Substitutions in an antibody Fv modelled against a phage helix-turn-helix protein

The starting design is an antibody Fv that sits across the loops and short strands of its target, a helix-turn-helix DNA binding domain protein from an unclassified Caudoviricetes phage (possibly just one domain of it). Nothing here is measured: structures and outcomes alike come from computational prediction.

Target: MTMKSEIIDAIKRSGGAPMTSDEIIEQVHQQSGISWKRSSIRKALGTLVTNGQVVNLCRDPETGVHVTSPCTYGAAS

Starting design: VH: QVQLVQSGPEVKKPGASVKVSCKASGYTSTVYFISWVRQAPGQGLEWLGWILLGAGIKNYAQKFQGRVTMTTDTSTSTASMELRSLRSDDTAVYYCARVKLLLASESRKMLTLTLLPWGQGTLVTVSS VL: DIQMTQSPVSLSASVGDRVTITCRASQSIGKNLNWYQQKPGRAPKLLIYYADRLHTGGPSRFSGRGSETEFSLTISSLQPEDFATYYCQQTYGFSFTFGQGTKLEIK

Predicted structure:
Amino acid sequence: MTMKSEIIDAIKRSGGAPMTSDEIIEQVHQQSGISWKRSSIRKALGTLVTNGQVVNLCRDPETGVHVTSPCTYGAAS
Amino acid sequence: QVQLVQSGPEVKKPGASVKVSCKASGYTSTVYFISWVRQAPGQGLEWLGWILLGAGIKNYAQKFQGRVTMTTDTSTSTASMELRSLRSDDTAVYYCARVKLLLASESRKMLTLTLLPWGQGTLVTVSS
Amino acid sequence: DIQMTQSPVSLSASVGDRVTITCRASQSIGKNLNWYQQKPGRAPKLLIYYADRLHTGGPSRFSGRGSETEFSLTISSLQPEDFATYYCQQTYGFSFTFGQGTKLEIK
């Protein structure tokens, strides 16, 4: 279907445990069988964060300031 | 002044389940992390997982996948942790703690994750 | 999960001694490493965060150092109230694992 729907499905598949962008890319490739460019998946992931469907845990929600741990993404409920 | 208050002690038999609750008071934010950590008698600290209140996103330690469920109730500012299929080696004090962001780098304007404050702990005893 | 290995497991020292406790990570975690102090019957207390930053109100005799995989906590002049167990904790990747702990006993 769409790259964005595959990203959301990848994050939700294991009970919604958060995933790094690299884990998301690998899971999307495995579950879809489509070898989308890594940069295209990252761009789609960014759009999902902007529209509120995915949460980027390495950004403080109050200030927007970055957290020192690598970015990890969860599906918003 | 932020405080975390946990439910009281529990005594359970092997095979049962236990649910420990953690109520946050003094918070005005609707989105924050609660982490769960346990400590068996005479043993070290063991992380079980965290849950993001408000969003419901959670992350469990690998050892507890399949046995633990963490939930939140935003209307009461309460996080709960349920551990199933209890064994005697699950006897421990169970703590909740908030994940707090502290300044790590002024020049790069970055924050880092800590656990502060902690609840008072809940003793769960599993015995036959 | 990232494994954290502390050493020593226990340590006896005298008031006034310099004490160093080490913590090793199974992979690079940058400086995403905290130290907690725990006294018997109490919840852990944050002491050092981000490898080397002393938490507000902590005694200046405590310091931390390290990055990537090797870290240490040093007490420059041991005091009687420093009897406690010390834990390192990594926070890399929003996975929070603890070292086994180091019990510090004062002679």

Numbering runs sequentially along each chain rather than following an antibody scheme. Antibody residues are marked VH or VL, and unmarked residues are the target's.

CDR-H2 covers a largely nonpolar patch formed by Pro18, Val55, Leu57 and Gly74, and reaches Ser77 at the C-terminus. CDR-H3 runs beside the loop from Asp60 to Thr68, with VH Leu111 making main-chain hydrogen bonds to His66 and Thr68. The light chain meets the same loop around Thr68, Ser69 and Pro70. Each mutant is made from, and compared with, the best design so far, called the template.

1. VH p.Ile57Val + p.Lys109Pro. In CDR-H2, VH Ile57 lies against Pro18, Val55, Gly74 and Ala75, while VH Lys109 in CDR-H3 only grazes Val65 and His66. Computed binding drops sharply. The mutant has no reliable pose from which to read contacts. Proline could distort the backbone leading into VH Leu111, but this pair cannot separate that from the shortening at VH 57.

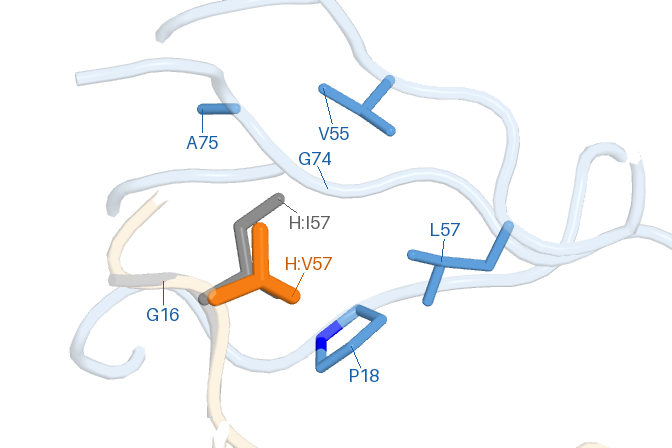
VH p.Ile57Val overlaid on the template's pose near Pro18, Val55, Leu57 and Gly74, with the old side chain gray, the new one orange and target residues blue. These views use one predicted model apiece and draw its polar contacts as dashes; the description keeps to bonds found in a majority of the models.

2. VL p.Tyr92Thr. This CDR-L3 tyrosine rests on Pro70. Predicted affinity decreases, and the Fv can no longer be placed with confidence. Aromatic rings stack well against proline, and a short, branched threonine probably cannot supply that surface.

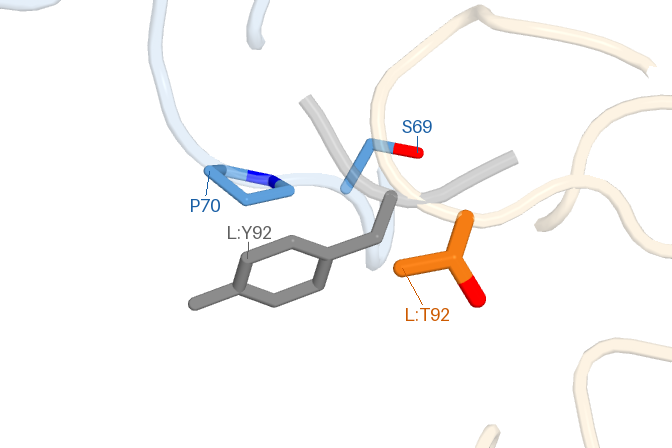
VL p.Tyr92Thr beside target Ser69 and Pro70.

3. VL p.Tyr92Met. The same tyrosine over Pro70 gives way to a long, flexible, nonpolar side chain. By the model, this mutant is far less likely to bind, and its pose is again uncertain. Together with the threonine, it suggests that the flat ring matters and that hydrophobicity alone is insufficient.

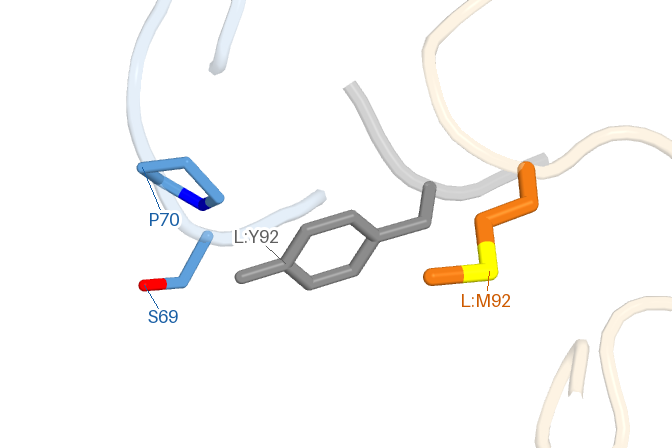
VL p.Tyr92Met with target Ser69 and Pro70.

4. VL p.Asn32Tyr + p.Gly93Ser. VL Asn32 in CDR-L1 touches and hydrogen-bonds to Thr68, and the backbone of VL Gly93 in CDR-L3 bonds to Ser69. Predicted affinity falls steeply. No dependable pose emerges. Both substitutions add bulk beside a closely held target loop, so crowding is plausible, though either could be responsible.

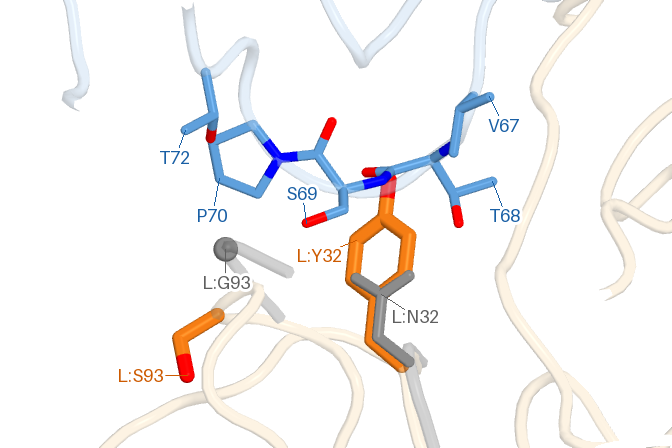
VL p.Asn32Tyr + p.Gly93Ser overlaid on the template's pose, alongside target Val67 to Pro70 and Thr72.

5. VH p.Val31Lys + p.Leu103Pro. Neither VH Val31 in CDR-H1 nor VH Leu103 in CDR-H3 has a consistent contact with the target. Computed binding goes up, and this mutant becomes the template. The lysine just brushes Pro61 and Glu62, the proline makes no stable contact, and VL Phe94 loses touch with Cys58 and Thr72. These contacts do not explain the gain. A positive charge near Glu62 or a stiffer CDR-H3 might help, but neither substitution is tested alone.

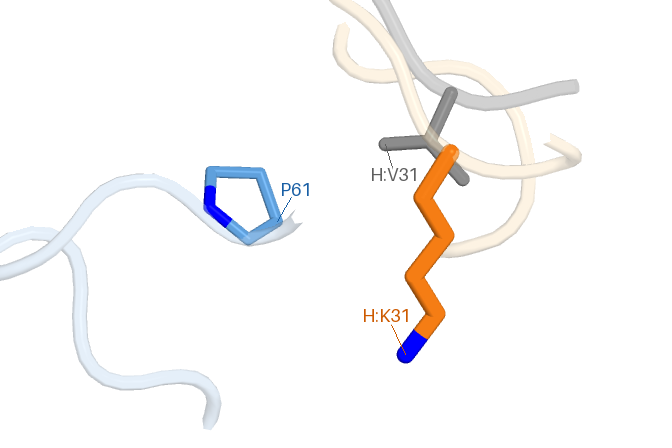
VH p.Val31Lys near target Pro61.

6. VH p.Ile57Val. Now made singly, this substitution trims one methyl group from the side chain covering Pro18, Val55, Gly74 and Ala75. Predicted affinity increases, so the valine is carried forward. It retains only Val55 and Gly74, but the neighbouring VH Gly56 gains a backbone hydrogen bond to Ser77. The smaller residue seems to let CDR-H2 settle better. This casts suspicion on VH Pro109 in the first mutant, although the template has changed since then.

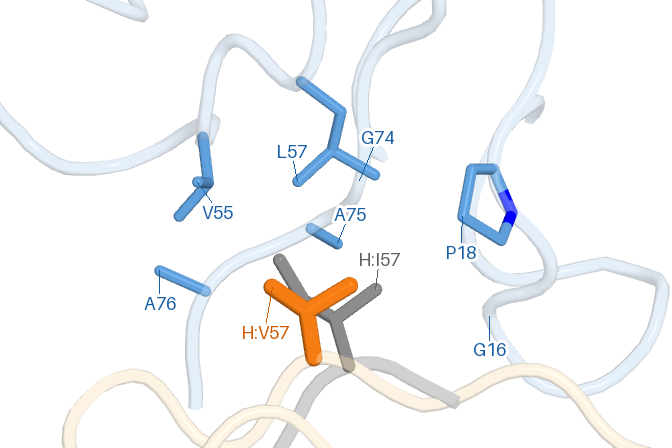
VH p.Ile57Val among target Pro18, Val55, Leu57, Gly74 and Ala75.

7. VH p.Leu52Asn. This CDR-H2 leucine has only glancing contact with Val55, Leu57 and Pro61. The model makes the mutant much less likely to bind and finds no convincing pose. A polar amide among these nonpolar groups may give up water without finding a hydrogen-bond partner, or the leucine may be needed to support its own loop.

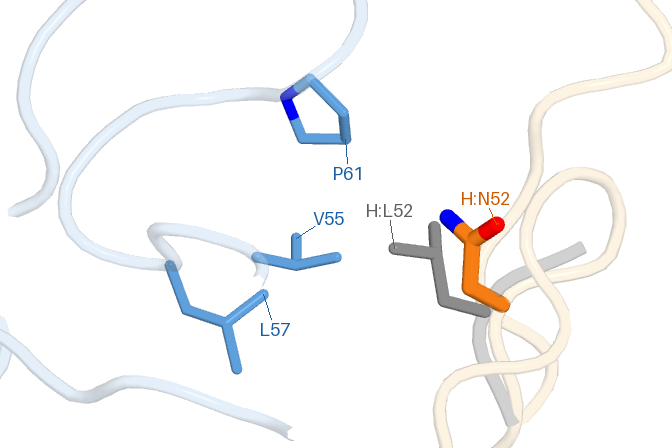
VH p.Leu52Asn overlaid on the template's pose near target Val55, Leu57 and Pro61.

8. VL p.Phe94Trp. The CDR-L3 phenylalanine sits against Leu57 and Val67. Computed binding rises, and the tryptophan joins the template. It keeps both contacts, adds a side-chain hydrogen bond to the backbone of Leu57, and bonds to Ser69 through its own main chain. Indole probably suits this spot because it combines a broad nonpolar face with an NH donor that phenylalanine lacks.

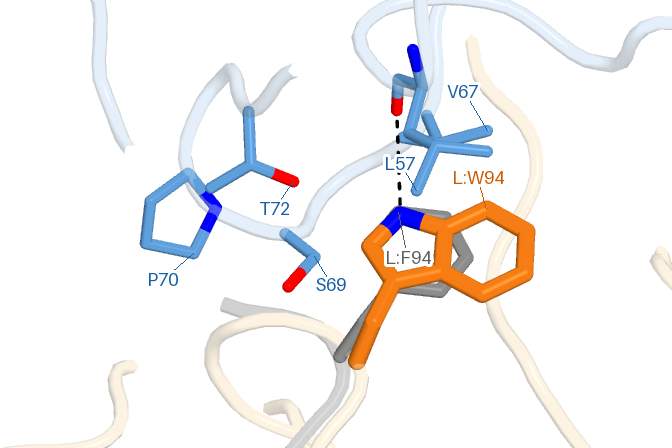
VL p.Phe94Trp with target Leu57, Val67, Ser69, Pro70 and Thr72.

9. VH p.Val57Ile. The valine lying on Val55 and Gly74 reverts to isoleucine. Predicted affinity goes down. Isoleucine touches more of the target, adding Leu57, Ala75 and Ala76, while VL Trp94 loses Val67. The extra bulk may shift the Fv into a poorer overall fit.

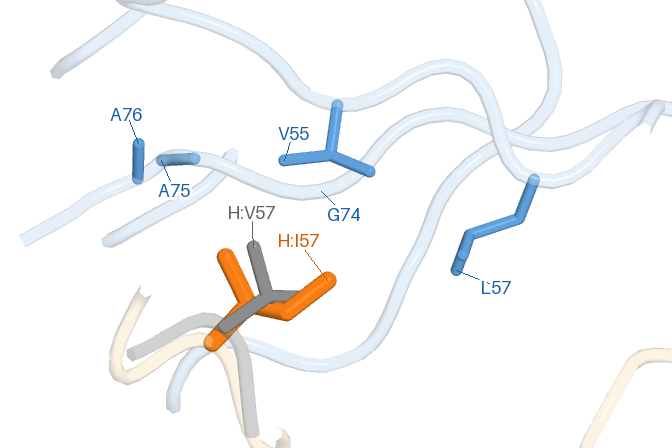
VH p.Val57Ile against target Val55, Leu57 and Gly74 to Ala76.

10. VH p.Asn59Met. In CDR-H2, this asparagine lies alongside Ala17 and Pro18. Computed binding is essentially unchanged, and the template stands. Methionine keeps only Pro18, while VL Asn32 loses its packing against Thr68 and VL Trp94 loses Val67. The amide therefore seems dispensable, and a nonpolar replacement offers no evident advantage.

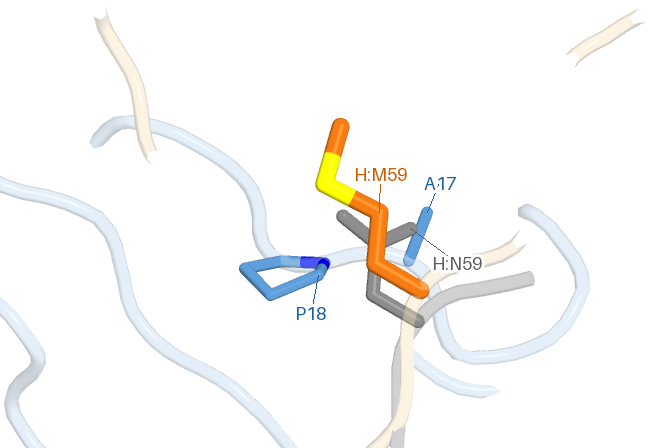
VH p.Asn59Met next to target Ala17 and Pro18.

11. VH p.Val57Tyr. A large aromatic replaces the valine over Val55 and Gly74. The mutant is less likely to bind, by the model. Tyrosine adds Leu57 and Ala75 and hydrogen-bonds to the backbone of Gly16, but VH Trp50 parts from Pro18 and VL Trp94 from Val67. As with isoleucine, a bigger side chain appears to gain local contacts at the expense of seating elsewhere.

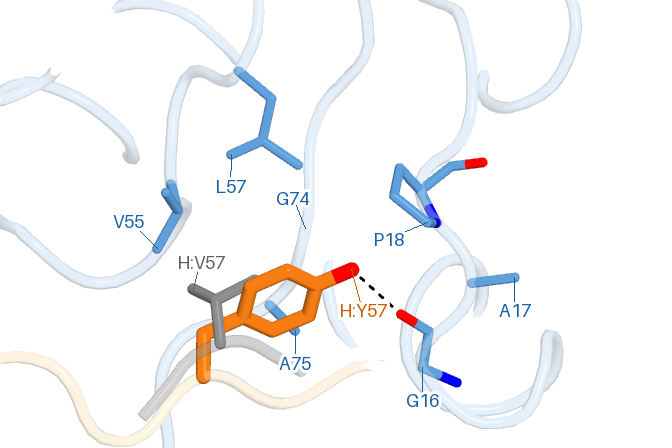
VH p.Val57Tyr with target Gly16 to Pro18, Val55, Leu57, Gly74 and Ala75.

12. VH p.Gly56His + p.Lys109Asn. VH Gly56 bonds through its backbone to Ser77, and VH Lys109 skims Val65 and His66. Computed binding declines. Both new residues preserve those contacts, although VL Trp94 again loses Val67. That loss also accompanies the neutral methionine mutant, so it is a weak explanation. CDR-H2 may need glycine's backbone freedom, but the two substitutions cannot be disentangled.

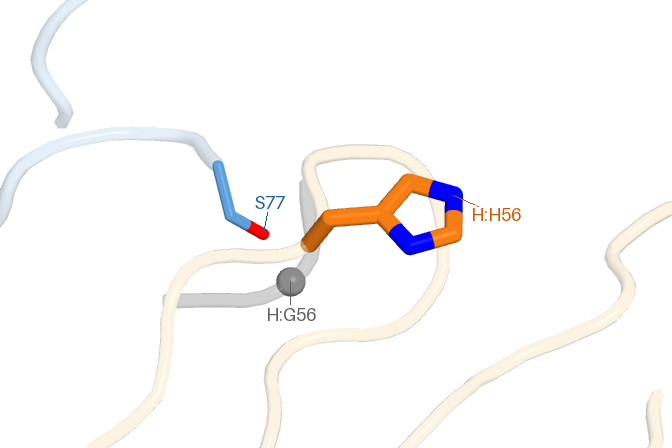
VH p.Gly56His beside target Ser77.

13. VH p.Gly56Pro. Here the glycine bonded to Ser77 is changed alone. Predicted affinity decreases. Proline presses against Ala76 and Ser77, but the backbone hydrogen bonds to Ser77 from both VH 56 and VH Ala55 disappear. With a constrained backbone and no amide hydrogen, proline probably disrupts the way this turn holds the target's C-terminus.

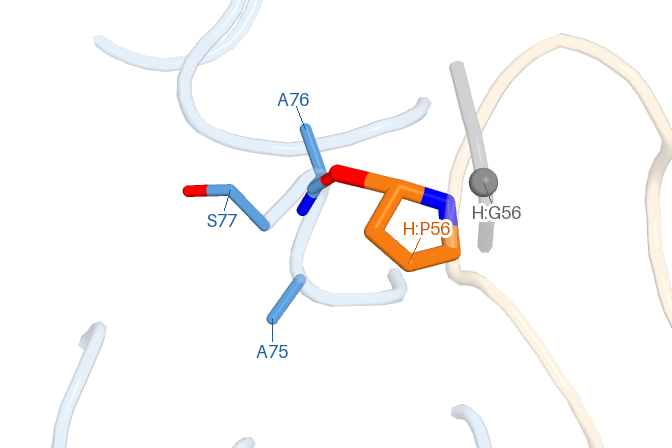
VH p.Gly56Pro with target Ala75, Ala76 and Ser77.

14. VH p.Lys109Glu + VL p.Gly30Ser. The lysine makes marginal contact with Val65 and His66, and the CDR-L1 glycine has no persistent target partner. By the model, binding is about as likely as before, and neither substitution is kept. Glutamate grazes the same residues, and serine finds no steady partner either. Unless the two effects cancel, the charge at VH 109 matters little.

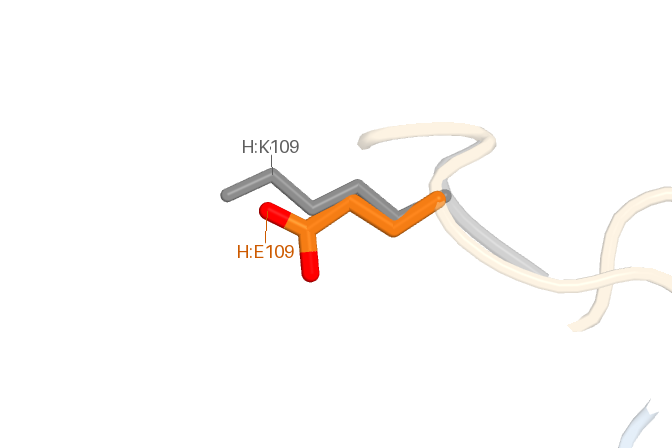
VH p.Lys109Glu, with no target residue close enough to be drawn.

15. VH p.Leu101Arg + p.Arg108Tyr. Within CDR-H3, VH Leu101 leans on Asp60 and VH Arg108 just reaches Val65. Computed binding goes down. The new arginine forms salt bridges with Asp60 and Glu62, and the tyrosine remains peripheral, but VH Thr112 loses its packing against Thr68 and VL Trp94 loses Val67. Salt bridges can repay little of their desolvation cost, and these may come with a looser grip on the loop. The tyrosine could also be responsible.

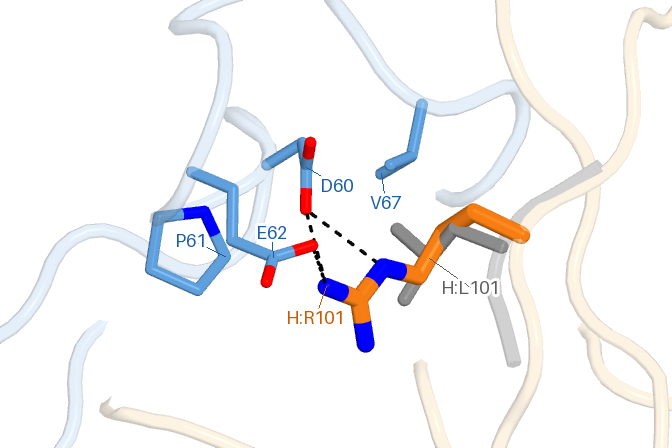
VH p.Leu101Arg near target Asp60, Pro61, Glu62 and Val67.

16. VH p.Trp50Ile. This CDR-H2 tryptophan spans Pro18 and Leu57. Predicted affinity holds roughly level, and the template is retained. Isoleucine makes no lasting target contact, which suggests that the large ring contributes less than its position implies.

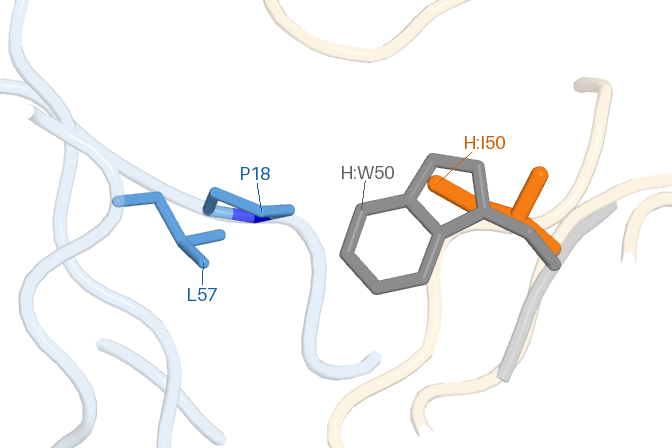
VH p.Trp50Ile with target Pro18 and Leu57.

The best design overall is the eighth mutant, carrying VH p.Val31Lys + p.Ile57Val + p.Leu103Pro and VL p.Phe94Trp. Its predicted binding is far better than that of the starting design, though its interface is modelled with only moderate confidence. In that structure, VH Ser29 also hydrogen-bonds to Glu62, and VH Phe33 touches Pro61 as well as Leu57.

Final design: VH: QVQLVQSGPEVKKPGASVKVSCKASGYTSTKYFISWVRQAPGQGLEWLGWILLGAGVKNYAQKFQGRVTMTTDTSTSTASMELRSLRSDDTAVYYCARVKLLPASESRKMLTLTLLPWGQGTLVTVSS VL: DIQMTQSPVSLSASVGDRVTITCRASQSIGKNLNWYQQKPGRAPKLLIYYADRLHTGGPSRFSGRGSETEFSLTISSLQPEDFATYYCQQTYGWSFTFGQGTKLEIK

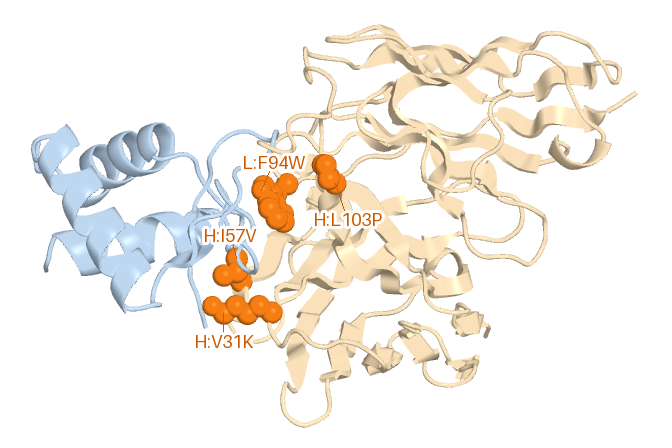
The final complex, with the target pale blue, the Fv pale orange and side chains that differ from the start as orange spheres.

For this target, the predictions favor a close hold on the loop from His66 to Pro70. VH Leu111 supplies main-chain hydrogen bonds, VH Thr112 and VL Asn32 engage Thr68, and the CDR-L3 backbone meets Ser69. The preferred side chains here are an aromatic ring at VL 92 over Pro70 and tryptophan at VL 94, which both covers Leu57 and bonds to its backbone.

Around Val55 and Gly74, the model prefers a compact CDR-H2: nonpolar leucine at VH 52, flexible glycine at VH 56 and small valine at VH 57. VH Lys31 and VH Pro103 are favored as a pair, while VH 50 and VH 59 each tolerate the one alternative tried.

The predictions argue against removing the ring at VL 92, an amide at VH 52, proline at VH 56 and extra bulk at VH 57. They are also unfavorable, though only from paired substitutions, for proline at VH 109, arginine at VH 101 and larger residues at VL 32 and VL 93. Added contacts, even salt bridges, do not reliably raise predicted affinity, so each is best judged by how the rest of the interface fares.